Editing a minibinder against obscurin

Obscurin is a giant muscle protein built largely from immunoglobulin-like domains, and the target here was a short portion of it.

Target sequence: GSSGSSGPARFIEDVKNQEAREGATAVLQCELNSAAPVEWRKGSETLRDGDRYSLRQDGTKCELQIRGLAMADTGEYSCVCGQERTSAMLTVRALPIKFTESGPSSG

The binder was a helical miniprotein of 72 residues.

Starting design: SESMQRQFLRIAMRAVRDAPGDPERAARLARRYTVEEARRRGYSRPQILNFMRLFAEYEREYIREARRRLAQ

Backbone model:
């Protein structure tokens, strides 16, 4: 087995609420006190590594990347390890407004 | 896909067109149309609330730009 000697892993750094711009990549991170497998969820839906999501874990550090952000990506995300979980809200923001279609006034 | 800025401007232009000469009413319509668009897109409740917040954050700018474009 691969179980730790000090009992079940616990989160020592929680996922934090984040804002990220449309079109960008959001990076949600958390950290465990010992290495253990985690699962990422959006609401109740378990996320899978693929085109939209990149799930990475480097020892105790856990990371979810969400590419090409759109409004539909706004919501609550959780990192789950056994009976432990940490959750945060990801809020997608619009790019800064810039009306470039018409030139500046002649002044 | 279409940026949120373009979507919000289109909403504001519709609102200004529907309430000519009444900026207060145009603002109220734009807020309603924003909710309608979010629902048309099938957004969840937190997504609708965020969409509404994003429009509201720059509402005056969108309404002003809509008025400018419709005056051309």
């Amino acid at each position: 087995g691969s179980s730790g000697s000090s009992g079940p892993a616990r989160f020592i750094e929680d996922v934090k609420n984040q804002e990220a711009r449309e079109g960008a990549t959001a990076v949600l991170q958390c950290e465990l006190n010992s290495a253990a497998p985690v699962e990422w969820r959006k609401g109740s839906e378990t996320l899978r590594d693929g085109d939209r999501y990149s799930l990475r874990q480097d020892g105790t550090k856990c990371e979810l990347q969400i590419r090409g952000l759109a409004m539909a990506d706004t919501g609550e995300y959780s990192c789950v390890c056994g009976q432990e979980r940490t959750s945060a809200m990801l809020t997608v923001r619009a790019l800064p407004i810039k009306f470039t279609e018409s030139g500046p006034s002649s002044g | 896909s279409e940026s949120m800025q373009r979507q919000f401007l289109r909403i504001a232009m519709r609102a200004v067109r529907d309430a000519p000469g009444d900026p207060e009413r145009a603002a109220r319509l734009a807020r309603r149309y924003t909710v309608e668009e979010a629902r048309r897109r099938g957004y969840s409740r937190p997504q609708i609330l965020n969409f509404m917040r994003l429009f509201a954050e720059y509402e005056r700018e969108y309404i002003r730009e809509a008025r400018r474009r419709l005056a051309q």

The site on the target included strand residues such as E19, V92 and R93, a short helix carrying M71 and A72, the loop residues E22 and T74, and a loop running from A94 to F99. The binder met it mainly with its first and third helices. All structures and binding outcomes described here came from computer prediction, and none was measured in an experiment. Each variant carried one edit to the binder and was compared with the template, meaning the best design up to that point.

The first edit was E57R, in the binder's third helix, where the glutamate formed a salt bridge with the target's R93. Predicted affinity was far lower, and the variant could not be placed on the target with confidence. The edit replaced an attraction with a likely repulsion, close to where the binder's R53 already faced R93 with a like charge.

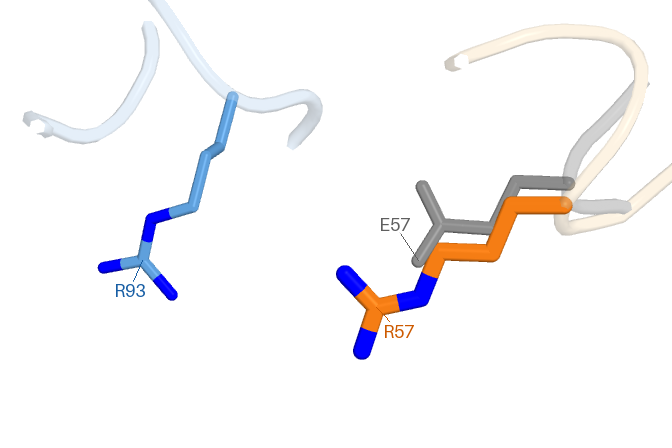
E57R beside the target's R93, with the old side chain in gray, the new one in orange and target residues in blue. In every panel, a dashed line is a polar contact in that particular model; a bond that most other predictions lack is treated as absent in the text.

P46M changed a proline in the same helix that only grazed the target's T74. This variant was a poorer predicted binder and had no reliable pose. So light a contact does not explain the loss, though proline restricts the backbone and may have helped shape the beginning of the helix.

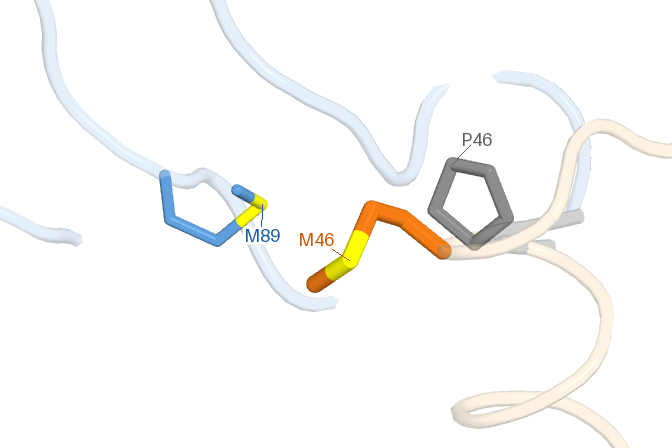
P46M, shown with the target's M89.

Y62L replaced a third-helix tyrosine that lay against the target's I97 and F99. Predicted affinity was higher, and the variant became the template. L62 touched only F99, while the binder's F8 now reached I97 and its Y58 reached P96. The binder's Q5 lost its packing and hydrogen bond with the target's K98, and the salt bridge from the binder's R53 to the target's E19 also disappeared. The smaller side chain may have let the hydrophobic part of the target's loop settle more closely against neighboring binder residues, outweighing those losses.

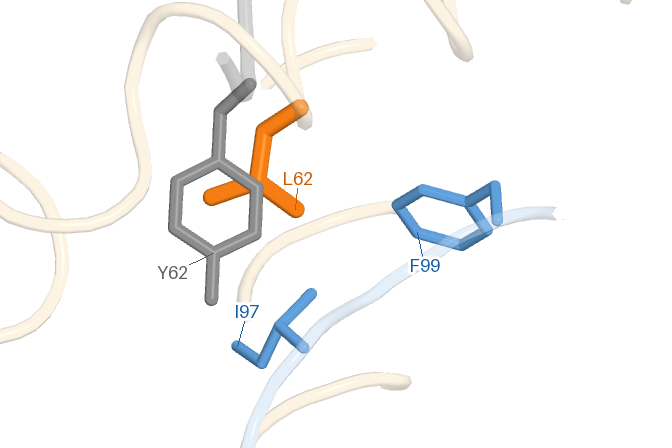
Y62L with the target's I97 and F99.

E57R was then made on the new template, again changing the partner of the target's R93. The result was a far poorer predicted binder with an uncertain pose. The edit at position 62 had apparently done nothing to make a positive charge here more acceptable.

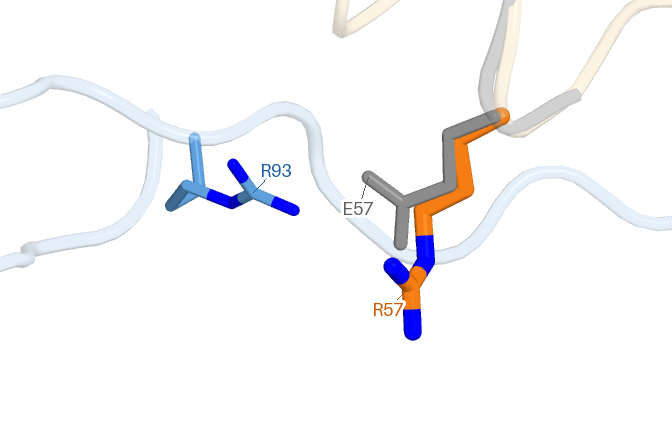
E57R near the target's R93, with the variant overlaid on the earlier design's pose.

One helical turn along, E61R changed a glutamate that made only faint contact with the target's I97 and F99. Predicted affinity fell steeply, and no dependable binding mode emerged. Those contacts say little about why. With the target's R93 and K98 in this part of the site, the switch from negative to positive charge may have been unfavorable.

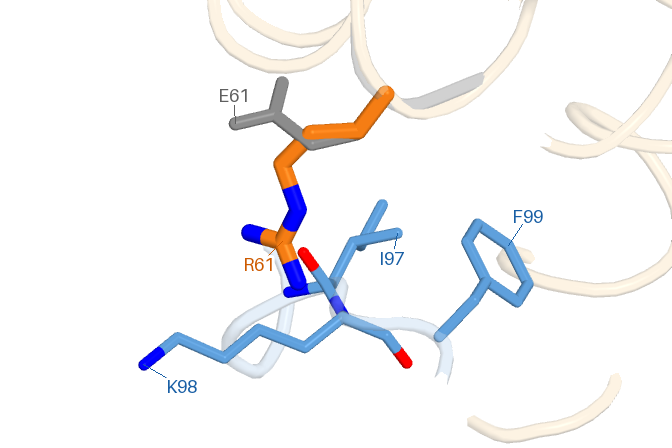
E61R overlaid on the earlier design's pose, with the target's I97, K98 and F99.

Q47K altered a glutamine early in the third helix that rested on the target's A72 and T74 and hydrogen bonded to the backbone of both. The variant was a much poorer predicted binder, and its position on the target was unresolved. A glutamine amide can both donate and accept hydrogen bonds, whereas lysine only donates and carries a charge, so it probably could not reproduce this pairing.

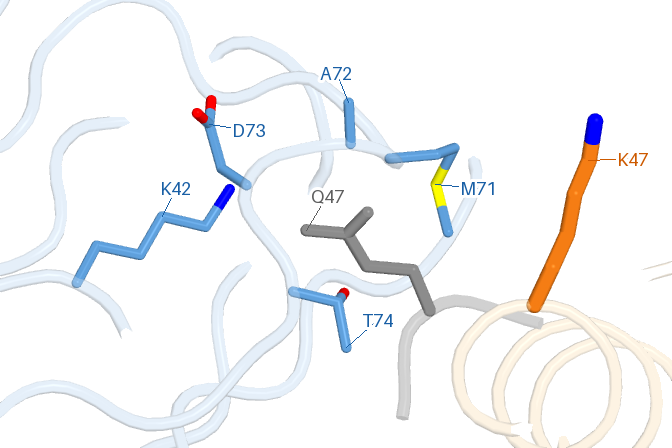
Q47K among the target's K42, M71, A72, D73 and T74.

In the first helix, M4K replaced a methionine that packed against the target's E22, M71 and A94 and made a backbone hydrogen bond to E22. Predicted affinity was far lower, with no trustworthy pose. Although lysine might seem a good partner for E22, it probably brought a charge into a largely nonpolar niche, where shedding its bound water would be costly.

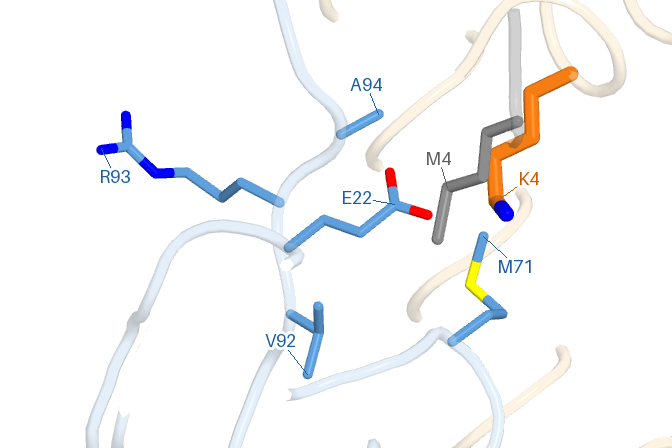
M4K with the target's E22, M71, V92, R93 and A94.

F51L changed a third-helix phenylalanine that leaned on the target's M71. This gave a far poorer predicted binder that could not be docked convincingly. Leucine is also hydrophobic, so the likely problem was shape: its short, branched side chain may have fitted badly against M71.

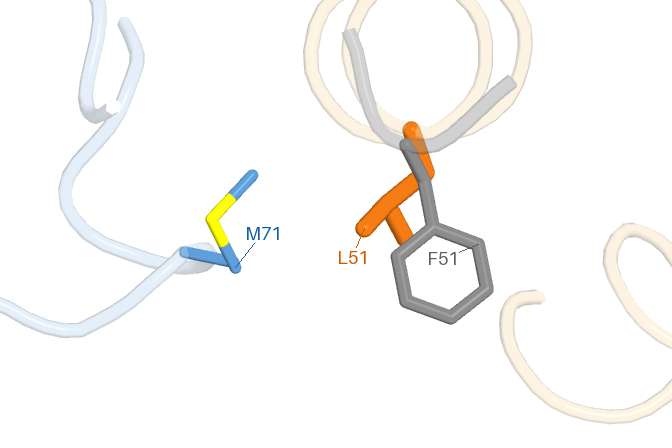
F51L beside the target's M71.

L9V edited a first-helix leucine in contact with the target's F99. Predicted affinity was lower, and the pose was in doubt. Valine is shorter and less suited to helices, and either property could have disturbed the packing against the aromatic ring.

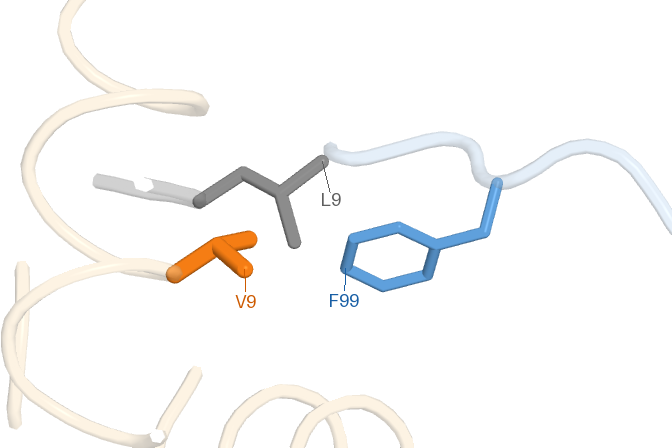
L9V beside the target's F99.

E57F put an aromatic ring in place of the glutamate paired with the target's R93. The variant was a far poorer predicted binder, without a credible pose. A ring can stack against arginine, but that was evidently no substitute here. Since a neutral replacement fared badly just as a positive one had, loss of the salt bridge was the simplest shared explanation.

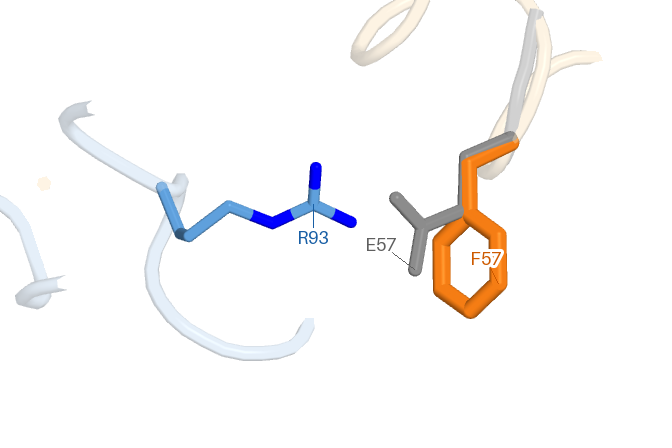
E57F and the target's R93, with the variant superimposed on the earlier design's pose.

Q5M replaced a first-helix glutamine that, in this template, packed against the target's I97 and F99. Predicted affinity dropped sharply, and the arrangement of the complex was uncertain. The contacts do not account for this, since methionine would seem to suit two hydrophobic neighbors. The amide may have mattered near the loop's exposed backbone, although the template showed no hydrogen bond from it.

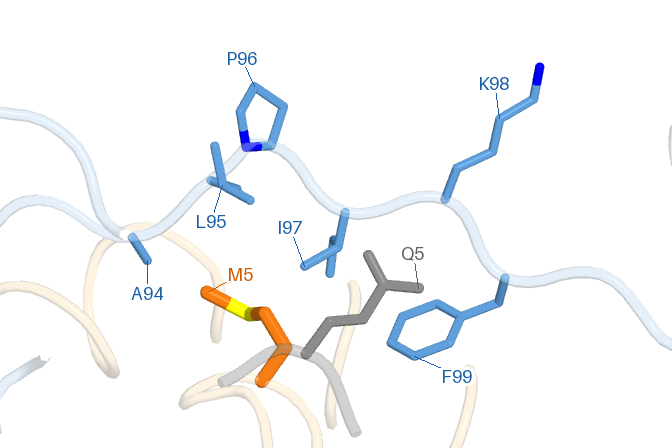
Q5M along the target's loop from A94 to F99.

Y58A shortened a third-helix tyrosine that lay on the target's P96 and I97. This was a much poorer predicted binder, for which no firm pose was found. Aromatic rings pack well against proline, and alanine probably left that part of the loop uncovered.

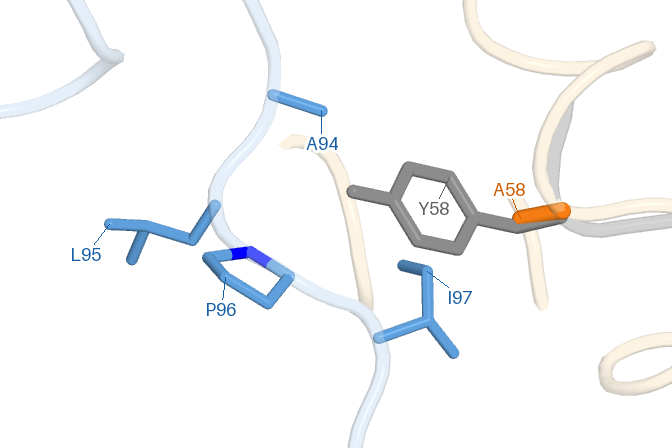
Y58A with the target's A94, L95, P96 and I97.

F51M returned to the phenylalanine resting on the target's M71. The variant was a better predicted binder and became the template, carrying Y62L/F51M. M51 packed against M71 just as the ring had, so no new partner explained the gain. Methionine is unbranched and flexible, and it may have kept the reach that leucine lacked while adapting to M71 more closely than a rigid ring could.

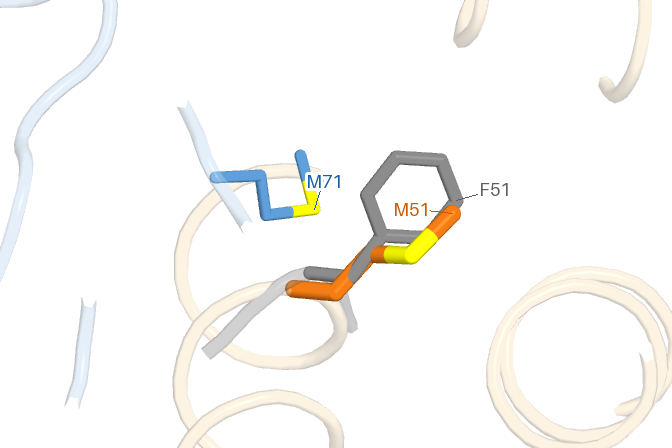
F51M beside the target's M71.

E65Q swapped an acid for its amide farther along the third helix, where the side chain lay against the target's F99. Predicted affinity was far lower, and the variant had no well-defined placement. The two residues are nearly the same shape, so packing alone does not explain this. The negative charge may have helped, through longer-range attraction to the target's K98 or by stabilizing the binder's own arginine-rich helix.

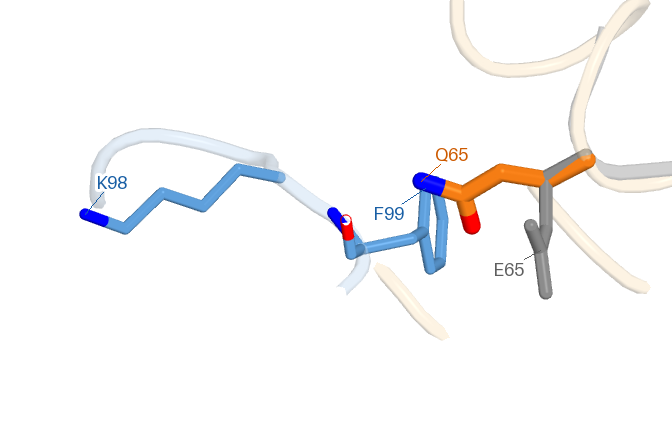
E65Q placed on the earlier design's pose, with the target's K98 and F99.

E65L offered the target's F99 a hydrophobic neighbor in place of the same glutamate. It too made a far poorer predicted binder with an unreliable pose. Both replacements removed the charge, which supported the idea that E65 supplied more than a surface for F99 to rest on.

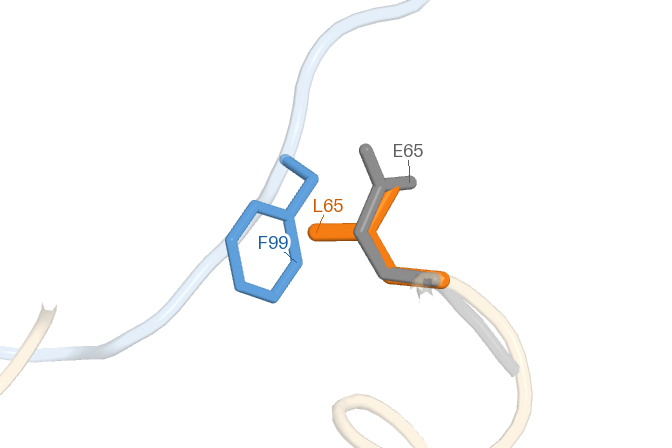
E65L and the target's F99, with the variant overlaid on the earlier design's pose.

S3L changed a serine just ahead of the first helix that only brushed the target's E22. Predicted affinity was much lower, and no pose could be assigned with confidence. The slight contact offers little explanation. Serine often caps the start of a helix, which leucine cannot do, so the edit may have unsettled the neighboring M4.

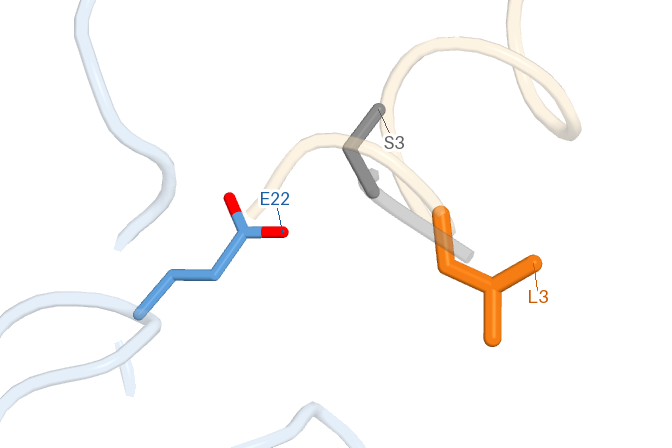
S3L superimposed on the earlier design's pose, near the target's E22.

L54N put a polar side chain in the middle of the third helix, where leucine had packed against the target's R93. The variant was a far better predicted binder and took over as the template. N54 touched the target's M71, R93 and A94 and hydrogen bonded to the backbone of V92 and A94, while the binder's L62 gained contact with I97. The amide probably satisfied backbone groups that leucine could only cover. A polar residue can be favorable within an interface when its partners are well placed.

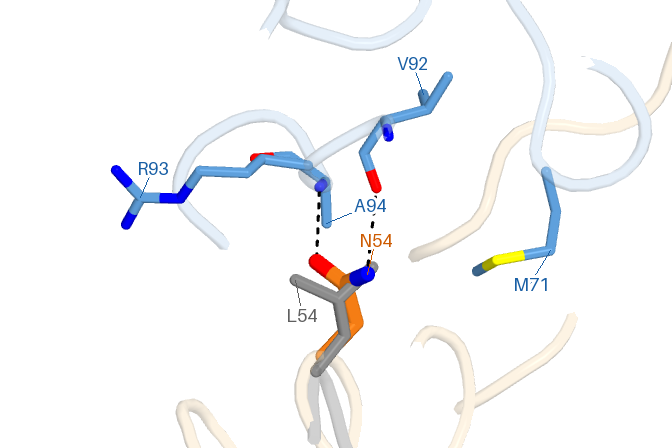
L54N with the target's M71, V92, R93 and A94.

Y58M, made on this template, exchanged the tyrosine on the target's P96 and I97 for a flexible hydrophobic chain. Predicted affinity was far lower, and the pose was left unsettled. With both alanine and methionine faring badly, the position appeared to need the broad, flat ring or its hydroxyl, and hydrophobicity alone was not enough.

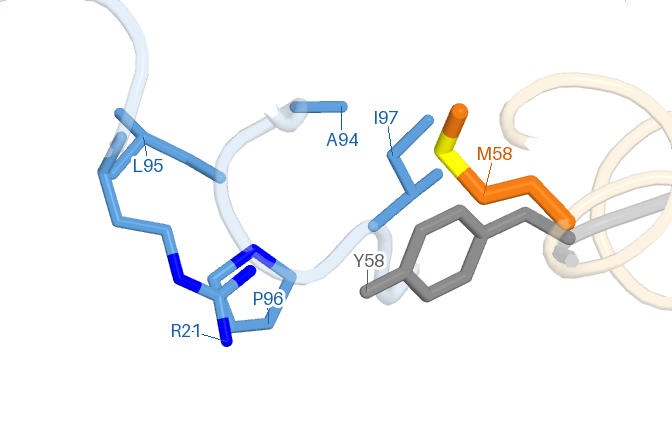
Y58M overlaid on the earlier design's pose, with the target's R21, A94, L95, P96 and I97.

The best design overall carried F51M/L54N/Y62L. It was a far better predicted binder than the starting design, and its interface was modelled with confidence.

Final design: SESMQRQFLRIAMRAVRDAPGDPERAARLARRYTVEEARRRGYSRPQILNMMRNFAEYERELIREARRRLAQ

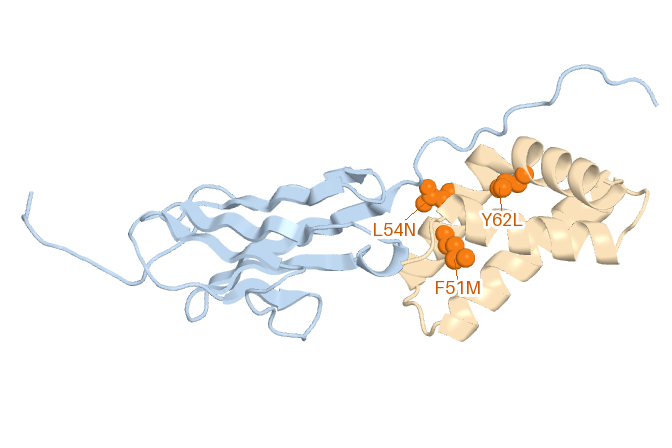
The final complex, with the target in pale blue, the binder in pale orange and the side chains that differ from the start as orange spheres.

Against this target, the predictions favored small or medium-sized amides facing exposed backbone. The binder's N54, which brought the largest predicted gain, bonded to the target's V92 and A94, and its Q47 bonded to A72 and T74. The binder's N50 bonded to T74 and V92, although it was never varied. Around the target's M71, flexible methionines were preferred at binder positions 4 and 51. Along the target's P96, I97 and F99, the favored residues were tyrosine at binder position 58, leucine at 9 and 62, and glutamine at 5. Glutamate was preferred at 57, opposite the target's R93, and also at 61 and 65, where its role was less clear.

The predictions argued against positive charges at binder positions 4, 47, 57 and 61, against removing the charge at 57 or 65, and against shrinking the side chains at 9 and 58 or placing leucine at 51. They also favored leaving the lightly touching S3 and P46 alone. Added hydrophobicity at 3, 5, 57 or 65 lowered predicted affinity, whereas the gains appeared to come from a closer fit at 51 and 62 and from hydrogen bonds to the target's backbone at 54.